# Binding the UPF0175 family protein with a minibinder

The target is the UPF0175 family protein from a Chloroflexota bacterium.

Target sequence: MTTDEVVLEVRLPRELALAMQTAGLEETALPDEMRKALAISLFRRGLFSIGKAAELAGVPLAEFMELLVENRVPVAEYSPEEVERDAATIERAER

Starting binder sequence: MIEEAKKLIKKYEEKAEKENDPDLKKVIKIATDNLKDLKEALENGADKEELLKLAKNAAGLFKVLFEEAGEGGDAWEFGLDVIRYLFQ

Modelled complex:
């Protein structure tokens, strides 16, 4: 029998944890903030879809999109090649 | 180009109003607001770099809507067309 969750332990130097609290990040909010930061990173790197990243962050899709904007992470990258690739995707979906 | 943007904005404003899922409703609104920004920038003659930034953002947001709900393909394509025009 397996659980549907993994528990991870994260150790922080005491002085850095205190600095984070002084900056306004309370220890009780830290797990949520860490999940959001990881989700943004995985999305930016192309490792997670936006839906999977929002799930990891624990927020609705629209809120995750706001997080991306706040963190200056573009929702999509568009080189000329990516434009043509996505245009072809739209054309195939419409057939 | 500006006339197509106006049509799409109206379409997706109406879709957002009729959408019952609060999360999806908000996604449509965010995407539509960004399309409005692009339309206004086109109307005001913004420079190429600003237009490109807005067009990429609008296209990306409608791509998200398409991937999550199967809607928005026409607005996604419009955004791609603007990007393509600006790459010339």
């Amino acid at each position: 029998m397996t659980t549907d969750e993994v528990v991870l332990e994260v150790r922080l130097p005491r002085e850095l944890a205190l600095a984070m609290q002084t900056a306004g990040l309370e220890e009780t909010a830290l797990p949520d903030e860490m999940r959001k930061a990881l989700a943004i990173s995985l999305f930016r790197r192309g490792l997670f879809s936006i839906g999977k990243a929002a799930e990891l962050a624990g927020v609705p899709l629209a809120e995750f999109m706001e997080l991306l904007v706040e963190n200056r992470v573009p929702v999509a990258e568009y080189s000329p090649e990516e434009v043509e690739r996505d245009a072809a995707t739209i054309e195939r979906a419409e057939r | 180009m500006i006339e197509e943007a106006k049509k799409l904005i109206k379409k997706y404003e109406e879709k957002a109003e009729k959408e019952n899922d609060p999360d999806l409703k908000k996604v449509i609104k965010i995407a539509t607001d960004n399309l409005k920004d692009l339309k206004e920038a086109l109307e005001n003659g913004a420079d190429k770099e600003e237009l490109l930034k807005l067009a990429k953002n609008a296209a990306g947001l409608f791509k998200v809507l398409f991937e999550e709900a199967g809607e928005g393909g026409d607005a996604w394509e419009f955004g791609l067309d603007v990007i393509r025009y600006l790459f010339q």

No experiment stands behind the structures or binding outcomes described here; all are computed predictions.

## Round 1: K56E/E77K/F87L

In the starting binder, K56 rests against target Y78, E77 touches target I90 near the like-charged E94, and F87 covers target S79 and P80. With K56E/E77K/F87L, predicted binding is essentially unchanged, and the starting design remains the current lead.

Binder E56 adds contact with target E77 and a hydrogen bond to the Y78 backbone. Binder K77 removes the charge repulsion, while the smaller L87 loses target S79. Gains and losses may cancel.

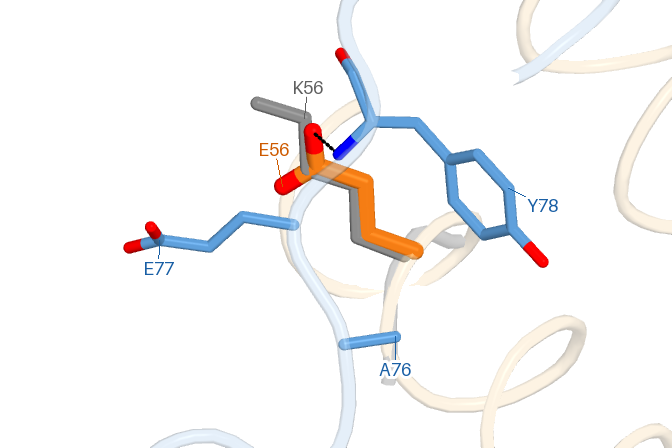
K56E beside target A76, E77 and Y78, with the old side chain gray, the new one orange and target residues blue. In every panel, a dashed line is a polar contact in that particular model; some don't hold up in repeat predictions, and the text doesn't count them.

## Round 2: K26R

Binder K26, on helix 2, touches target A62. Replacing it with arginine makes no appreciable difference to predicted binding, and the mutation is not kept.

R26 retains that contact and forms a salt bridge with target E66. Such pairs often yield little when water competes for both charges, which may be the case here.

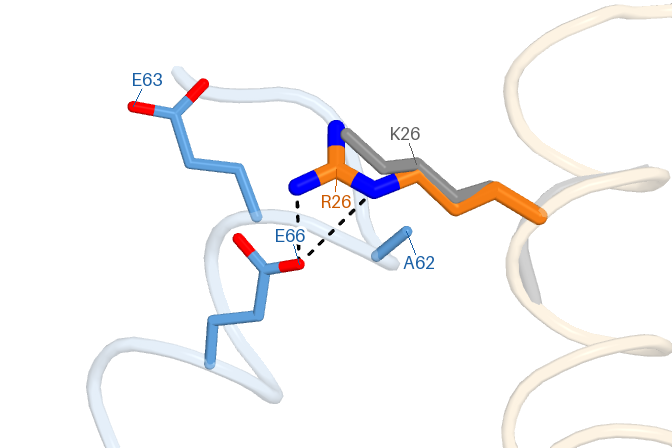
K26R with target A62, E63 and E66.

## Round 3: D23E/K56E/E77M

Binder D23 touches target P60 and hydrogen-bonds to the backbone of target L61 and A62. Binder K56 and E77 lie against target Y78 and I90, respectively. D23E/K56E/E77M comes out ahead in the prediction and becomes the current lead.

E23 preserves the backbone bonds, and E56 again bonds to the backbone of target Y78. M77 lies across target A87 and I90, placing an uncharged, nonpolar chain where an acid sat near target E94. That better match is a plausible source of the gain, although no mutation is isolated.

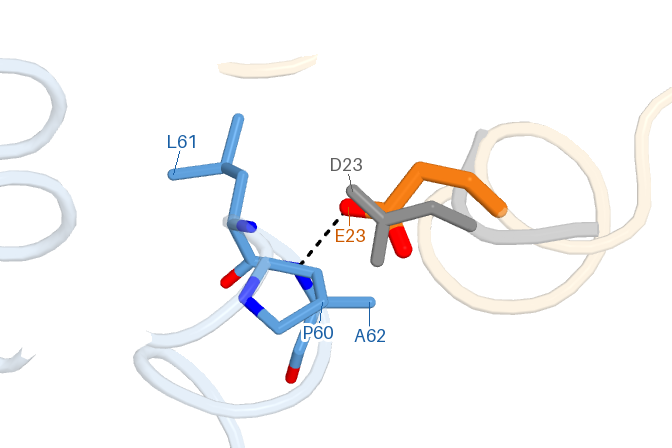
D23E with target P60, L61 and A62.

## Round 4: L61F

Binder L61, on helix 3, sits against target M65 and V75. The phenylalanine variant is predicted to bind more tightly and is carried forward.

F61 keeps both partners and also reaches target V69, while binder A59 loses contact with target Y78. The broader aromatic ring probably covers this hydrophobic patch more completely than leucine does.

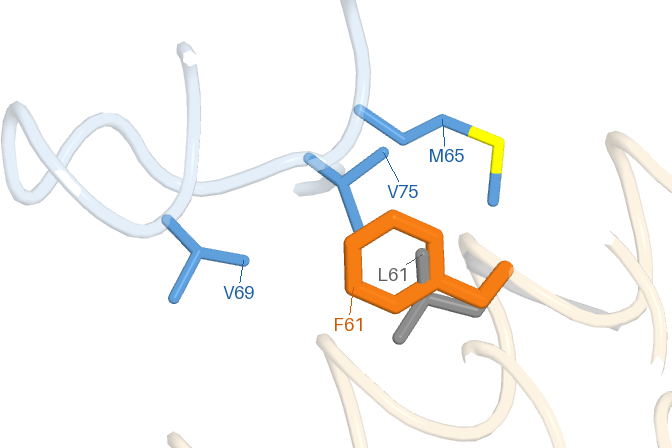
L61F with target M65, V69 and V75.

## Round 5: E56G/R84A

Binder E56 contacts target E77 and Y78, bonding to the latter's backbone. Binder R84 touches target V83 and pairs with target E84. When both are shortened, predicted binding is reduced, so the current lead stays.

G56 and A84 only graze the target, and both the hydrogen bond and the salt bridge disappear. Either loss could matter, as could glycine's tendency to loosen a helix.

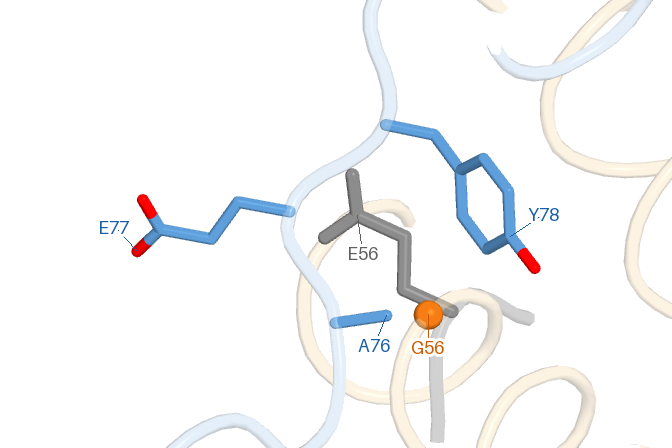
E56G with target A76, E77 and Y78.

## Round 6: N57G/F61Y/L80F

Binder N57 skims target P74 and V75, and F61 covers target M65, V69 and V75. Binder L80 nestles among target Y78, V83, D86 and A87. The triple mutant is predicted to bind far more weakly and is discarded.

Y61 loses target V69, F80 extends to target I90, and binder W76 loses its hydrogen bond to target Y78. A hydroxyl on a nonpolar patch, crowding by the larger F80 and a glycine within helix 3 are all possible causes.

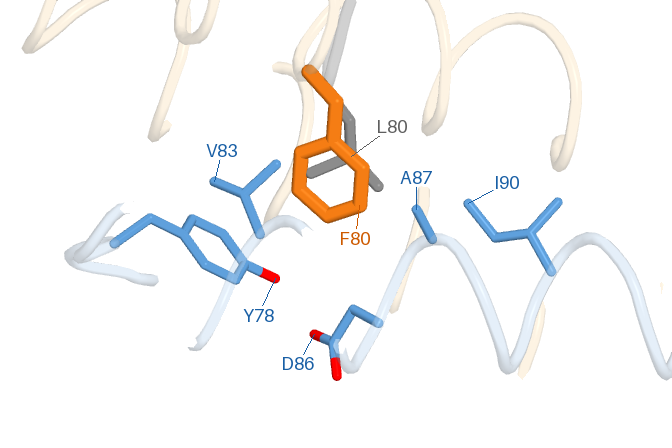
L80F with target Y78, V83, D86, A87 and I90.

## Round 7: K26M/N57E/E68D

Binder K26 touches target A62, N57 lies lightly on target P74 and V75, and E68 meets target L61. K26M/N57E/E68D leaves predicted binding about level and is not adopted.

M26 and D68 keep the same partners, while E57 settles against target P74 and hydrogen-bonds to the V75 backbone. The cost of stripping water from a carboxylate may offset the new bond.

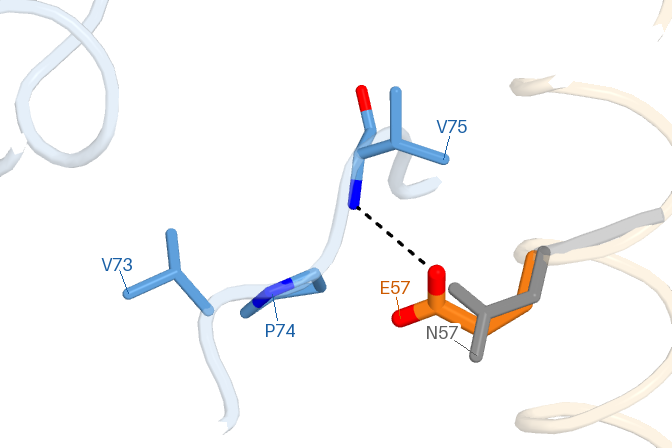
N57E with target V73, P74 and V75.

## Round 8: E23Q/I83P

Binder E23 touches target P60 and A62 and bonds to the backbone of target L61 and A62. Binder I83, on helix 4, contacts target Y78 and V83. E23Q/I83P comes out far behind in the prediction and is dropped.

Q23 retains only target P60. P83 scarcely reaches the target, and nearby binder F87 loses target S79 and P80. Proline lacks the amide hydrogen a helix needs, so distortion of helix 4 is a likely contributor, though Q23 may share the responsibility.

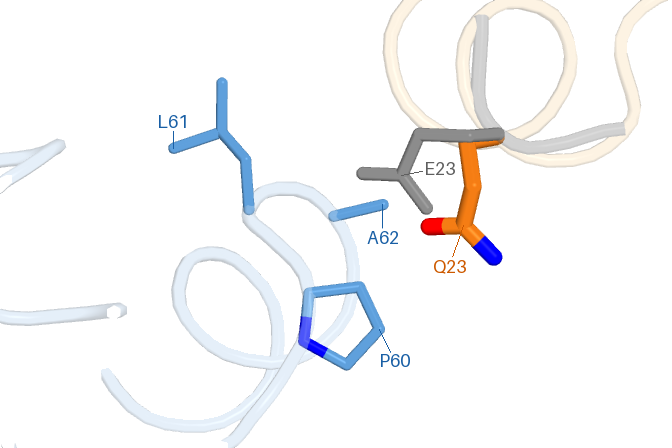
E23Q with target P60, L61 and A62.

## Round 9: E56L/F61W

Binder E56 holds the target loop at E77 and Y78, while F61 lies over target M65, V69 and V75. With leucine and tryptophan in their places, predicted binding is sharply reduced, and neither is kept.

L56 stays against the loop but cannot make the side-chain hydrogen bond. W61 loses target V69, binder V27 and I30 lose target A62, and binder V64 loses target L61. The bulky indole may wedge the surfaces apart, but L56 could also account for the decline.

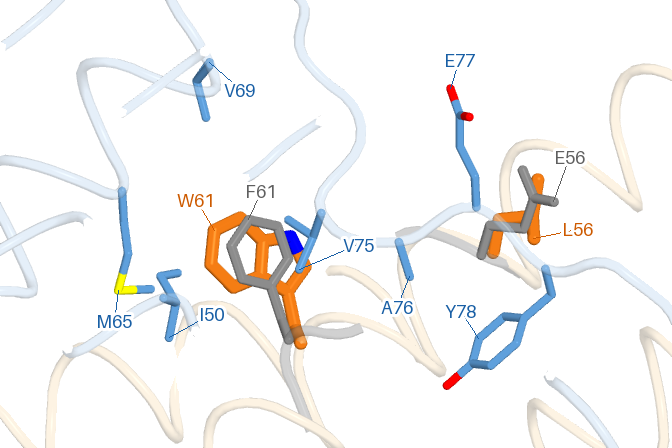
F61W and E56L with target I50, M65, V69, V75, A76, E77 and Y78.

## Round 10: G73S

Binder G73, on helix 4, makes only glancing contact with target I90. Predicted binding is effectively unchanged by serine, so glycine stays.

S73 brushes target I90 and E94 without engaging either. The position seems too peripheral for so small an addition to matter.

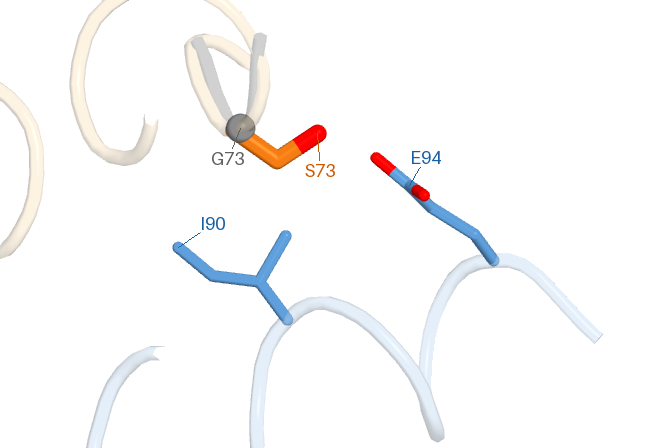
G73S with target I90 and E94.

## Round 11: I30T

Binder I30, on helix 2, leans on target A62 and M65. The threonine variant is predicted to bind more weakly and is set aside.

T30 keeps only target M65. Threonine shares isoleucine's branching but carries a hydroxyl, which probably suits the nonpolar surface of that methionine poorly.

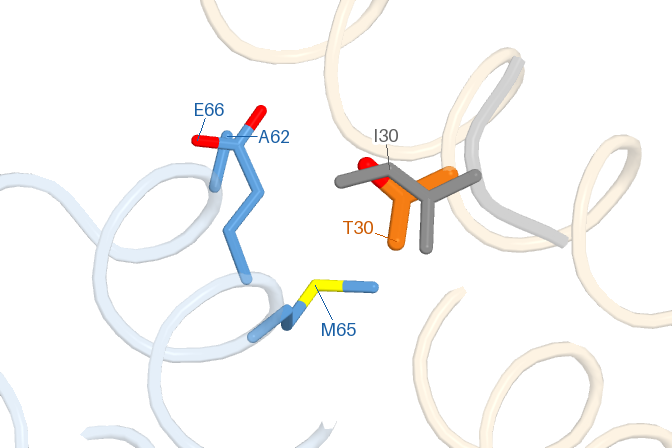
I30T with target A62, M65 and E66.

## Round 12: E56L

Binder E56, which contacts target E77 and Y78 and bonds to the Y78 backbone, now becomes leucine on its own. Predicted binding is greatly reduced, and glutamate is retained.

L56 touches the same residues without the hydrogen bond, and binder V64 loses target L61. This mutation could therefore explain round 9 without help from tryptophan. The missing bond is probably not the whole reason, since the original lysine also lacks it; a nonpolar group may itself be unwelcome beside this polar stretch of loop.

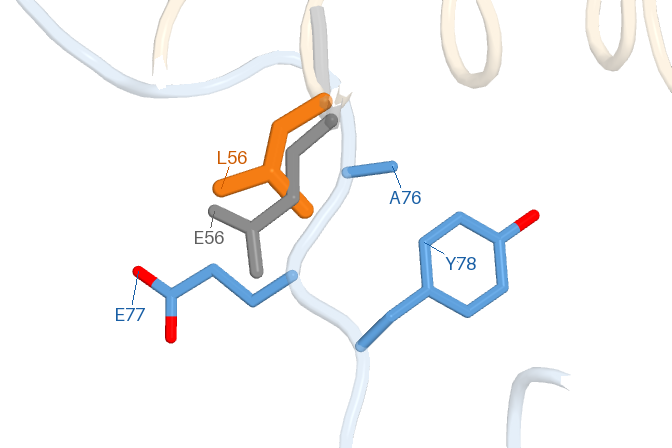
E56L with target A76, E77 and Y78.

## Round 13: V27M/V64I

Binder V27 contacts target L61, A62 and M65, and binder V64 contacts target I50 and L61. Enlarging both improves predicted binding, making V27M/V64I the current lead.

M27 keeps the same partners, while I64 retains only target I50. Elsewhere, binder K26 gains a salt bridge to target E66, and binder N57 and K63 settle against target V75 and D86, respectively. Binder E23 loses target P60, and I30 loses target A62. The larger nonpolar chains may seat the helices better, though their separate contributions are unknown.

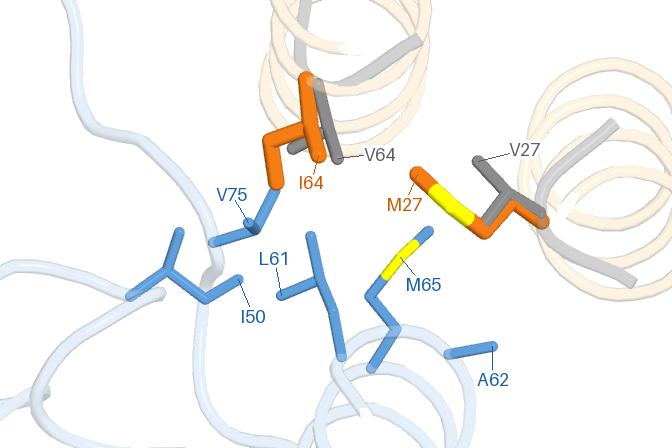
V27M and V64I with target I50, L61, A62, M65 and V75.

## Round 14: I30L/N34Y/W76R

Binder I30 now touches target M65 and E66, and N34 just reaches target V69. Binder W76 hydrogen-bonds to target Y78 and lies against target D86 and I90. I30L/N34Y/W76R falls far behind in the prediction and is not carried forward.

L30 keeps its partners, Y34 engages target V69, and R76 forms a salt bridge with target D86. However, the bond to target Y78 disappears, and binder K63 loses its own pairing with D86. Arginine may merely displace an existing charge partner while sacrificing the indole, although the other mutations could contribute.

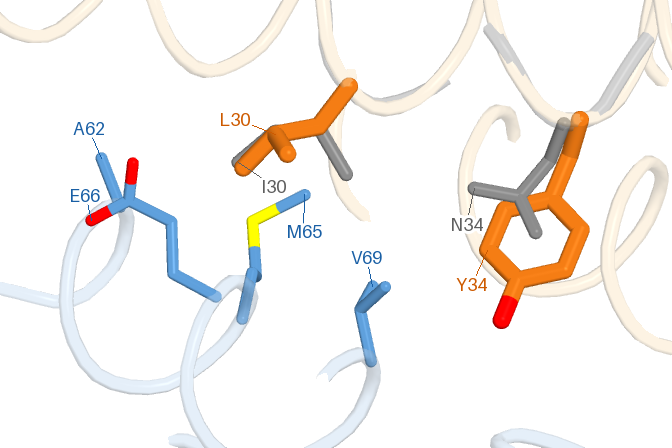
I30L and N34Y with target A62, M65, E66 and V69.

## Round 15: K26R/M27F

Binder K26 touches target A62 and pairs with target E66, while M27 spans target L61, A62 and M65. The double mutant is predicted to bind much more weakly, leaving the current lead in place.

R26 preserves the salt bridge, but F27 loses target L61. Binder E23 also loses its hold on target A62, and I30 loses target M65. Since K26R is neutral in round 2, the likelier cause is a rigid ring that cannot fit where flexible methionine does.

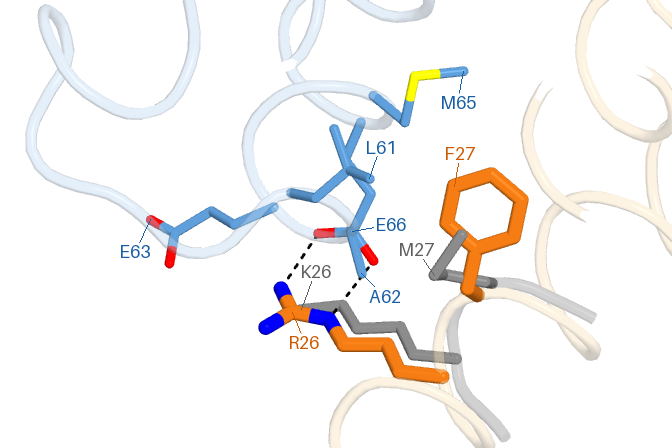
K26R and M27F with target L61, A62, E63, M65 and E66.

## Round 16: I30M/E56Q/F87Q

Binder I30 meets target M65 and E66, E56 holds target E77 and Y78, and F87 covers target S79 and P80. With I30M/E56Q/F87Q, predicted binding is reduced, and the set is dropped.

M30 keeps the same contacts, and both glutamines hydrogen-bond to the backbone of target Y78. Yet Q56 no longer lies closely against that tyrosine, and Q87 loses target S79. The extra bond apparently fails to repay the lost surface contact, but no single mutation can be blamed.

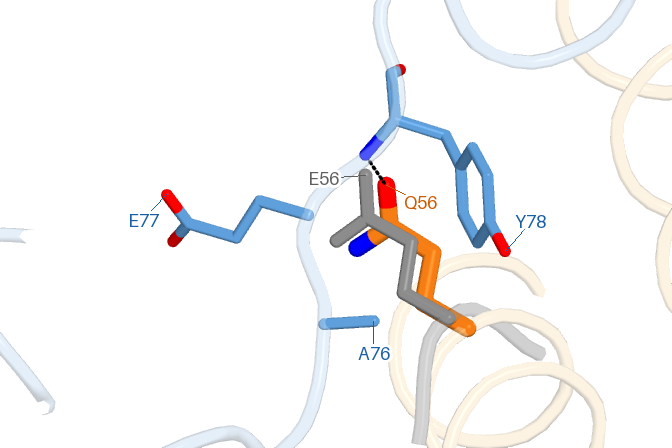
E56Q with target A76, E77 and Y78.

## Round 17: E23D

Binder E23 touches target A62 and bonds to the backbone of target L61 and A62. Restoring the original aspartate leaves predicted binding about the same, and E23 stays.

D23 only skims target P60 and A62 in this setting. The backbone bonds thus seem dispensable here, which hints that the gain in round 3 comes from the other mutations.

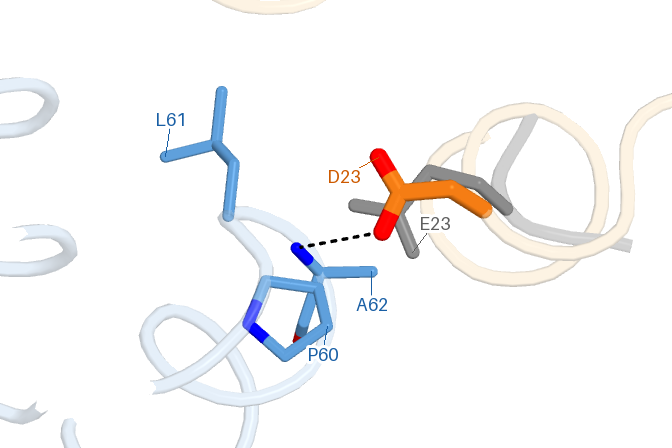
E23D with target P60, L61 and A62.

## Round 18: K26W

Binder K26 rests on target A62 and E66, forming a salt bridge with the latter. The tryptophan variant comes out roughly even in the prediction and is not adopted.

W26 spreads over target A62, E63 and E66, and binder I30 regains target A62. Added contact may replace the salt bridge, but the results with arginine and methionine suggest a simply tolerant position.

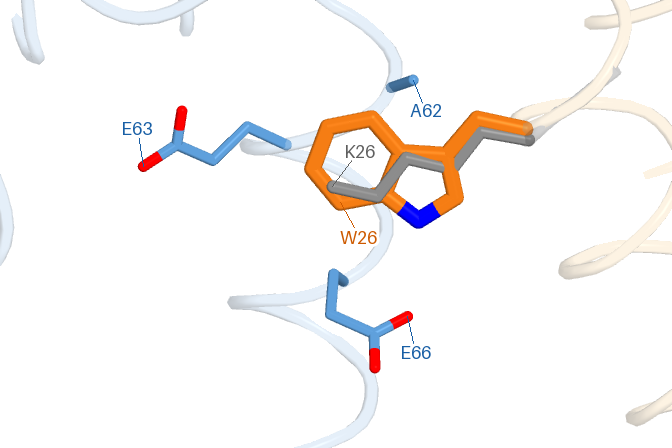
K26W with target A62, E63 and E66.

## Round 19: K15E/L24I/I30V

Binder K15, on helix 1, and L24, on helix 2, have no persistent contact with the target, while I30 touches target M65 and E66. K15E/L24I/I30V is predicted to bind more tightly and becomes the current lead.

V30 keeps both partners, and E15 and I24 remain off the interface, so the contacts do not explain the gain. Valine is close to threonine in size, which suggests that the penalty in round 11 reflects polarity more than lost bulk.

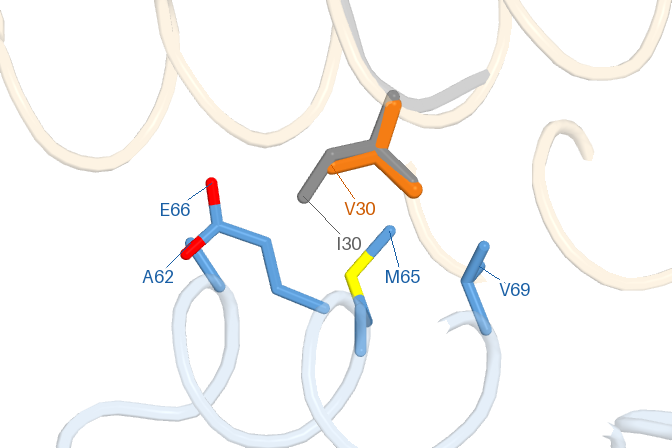
I30V with target A62, M65, E66 and V69.

## The final design

The design from round 19 is the best overall and is predicted to bind far more tightly than the start. It carries K15E/D23E/L24I/V27M/I30V/K56E/L61F/V64I/E77M.

Final binder sequence: MIEEAKKLIKKYEEEAEKENDPEIKKMIKVATDNLKDLKEALENGADKEELLKLAENAAGFFKILFEEAGEGGDAWMFGLDVIRYLFQ

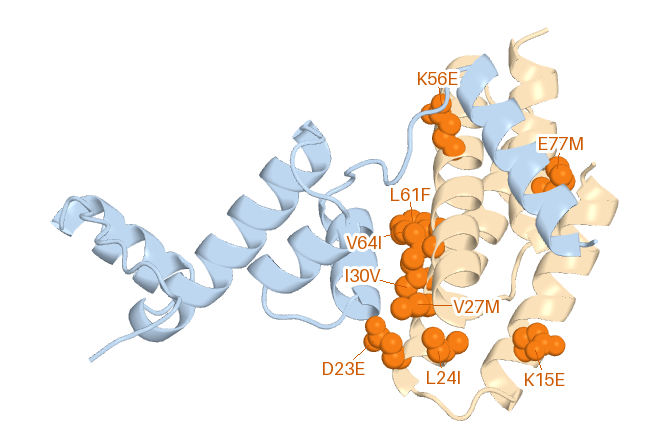
The final complex, with the target pale blue, the binder pale orange and side chains that differ from the start shown as orange spheres.

## What this target wants from a binder

The predictions favor closely fitted nonpolar side chains over target I50, L61, A62, M65, V69 and V75. Phenylalanine at binder position 61 has the most direct support. Methionine at 27 and isoleucine at 64 help as a pair, and valine or isoleucine suits position 30.

Beside target E77 and Y78, the predictions favor glutamate at binder position 56, bonded to the loop backbone. Along target Y78 to I90, they favor the largely hydrophobic face formed by binder W76, M77, L80, I83 and F87, flanked by salt bridges from binder K63 to target D86 and from binder R84 to target E84. None of these helix 4 contacts or salt bridges is tested alone. Binder positions 26 and 73 accept the replacements tried, and position 23 accepts either acid.

The clearest things to avoid in the binder are leucine at 56 and threonine at 30, followed by phenylalanine at 27. Combined mutations also caution against proline or new glycines in the contacting helices, tyrosine or tryptophan at 61, phenylalanine at 80 and arginine at 76. An added hydrogen bond or salt bridge does not by itself ensure tighter predicted binding, so the surrounding nonpolar fit should be preserved.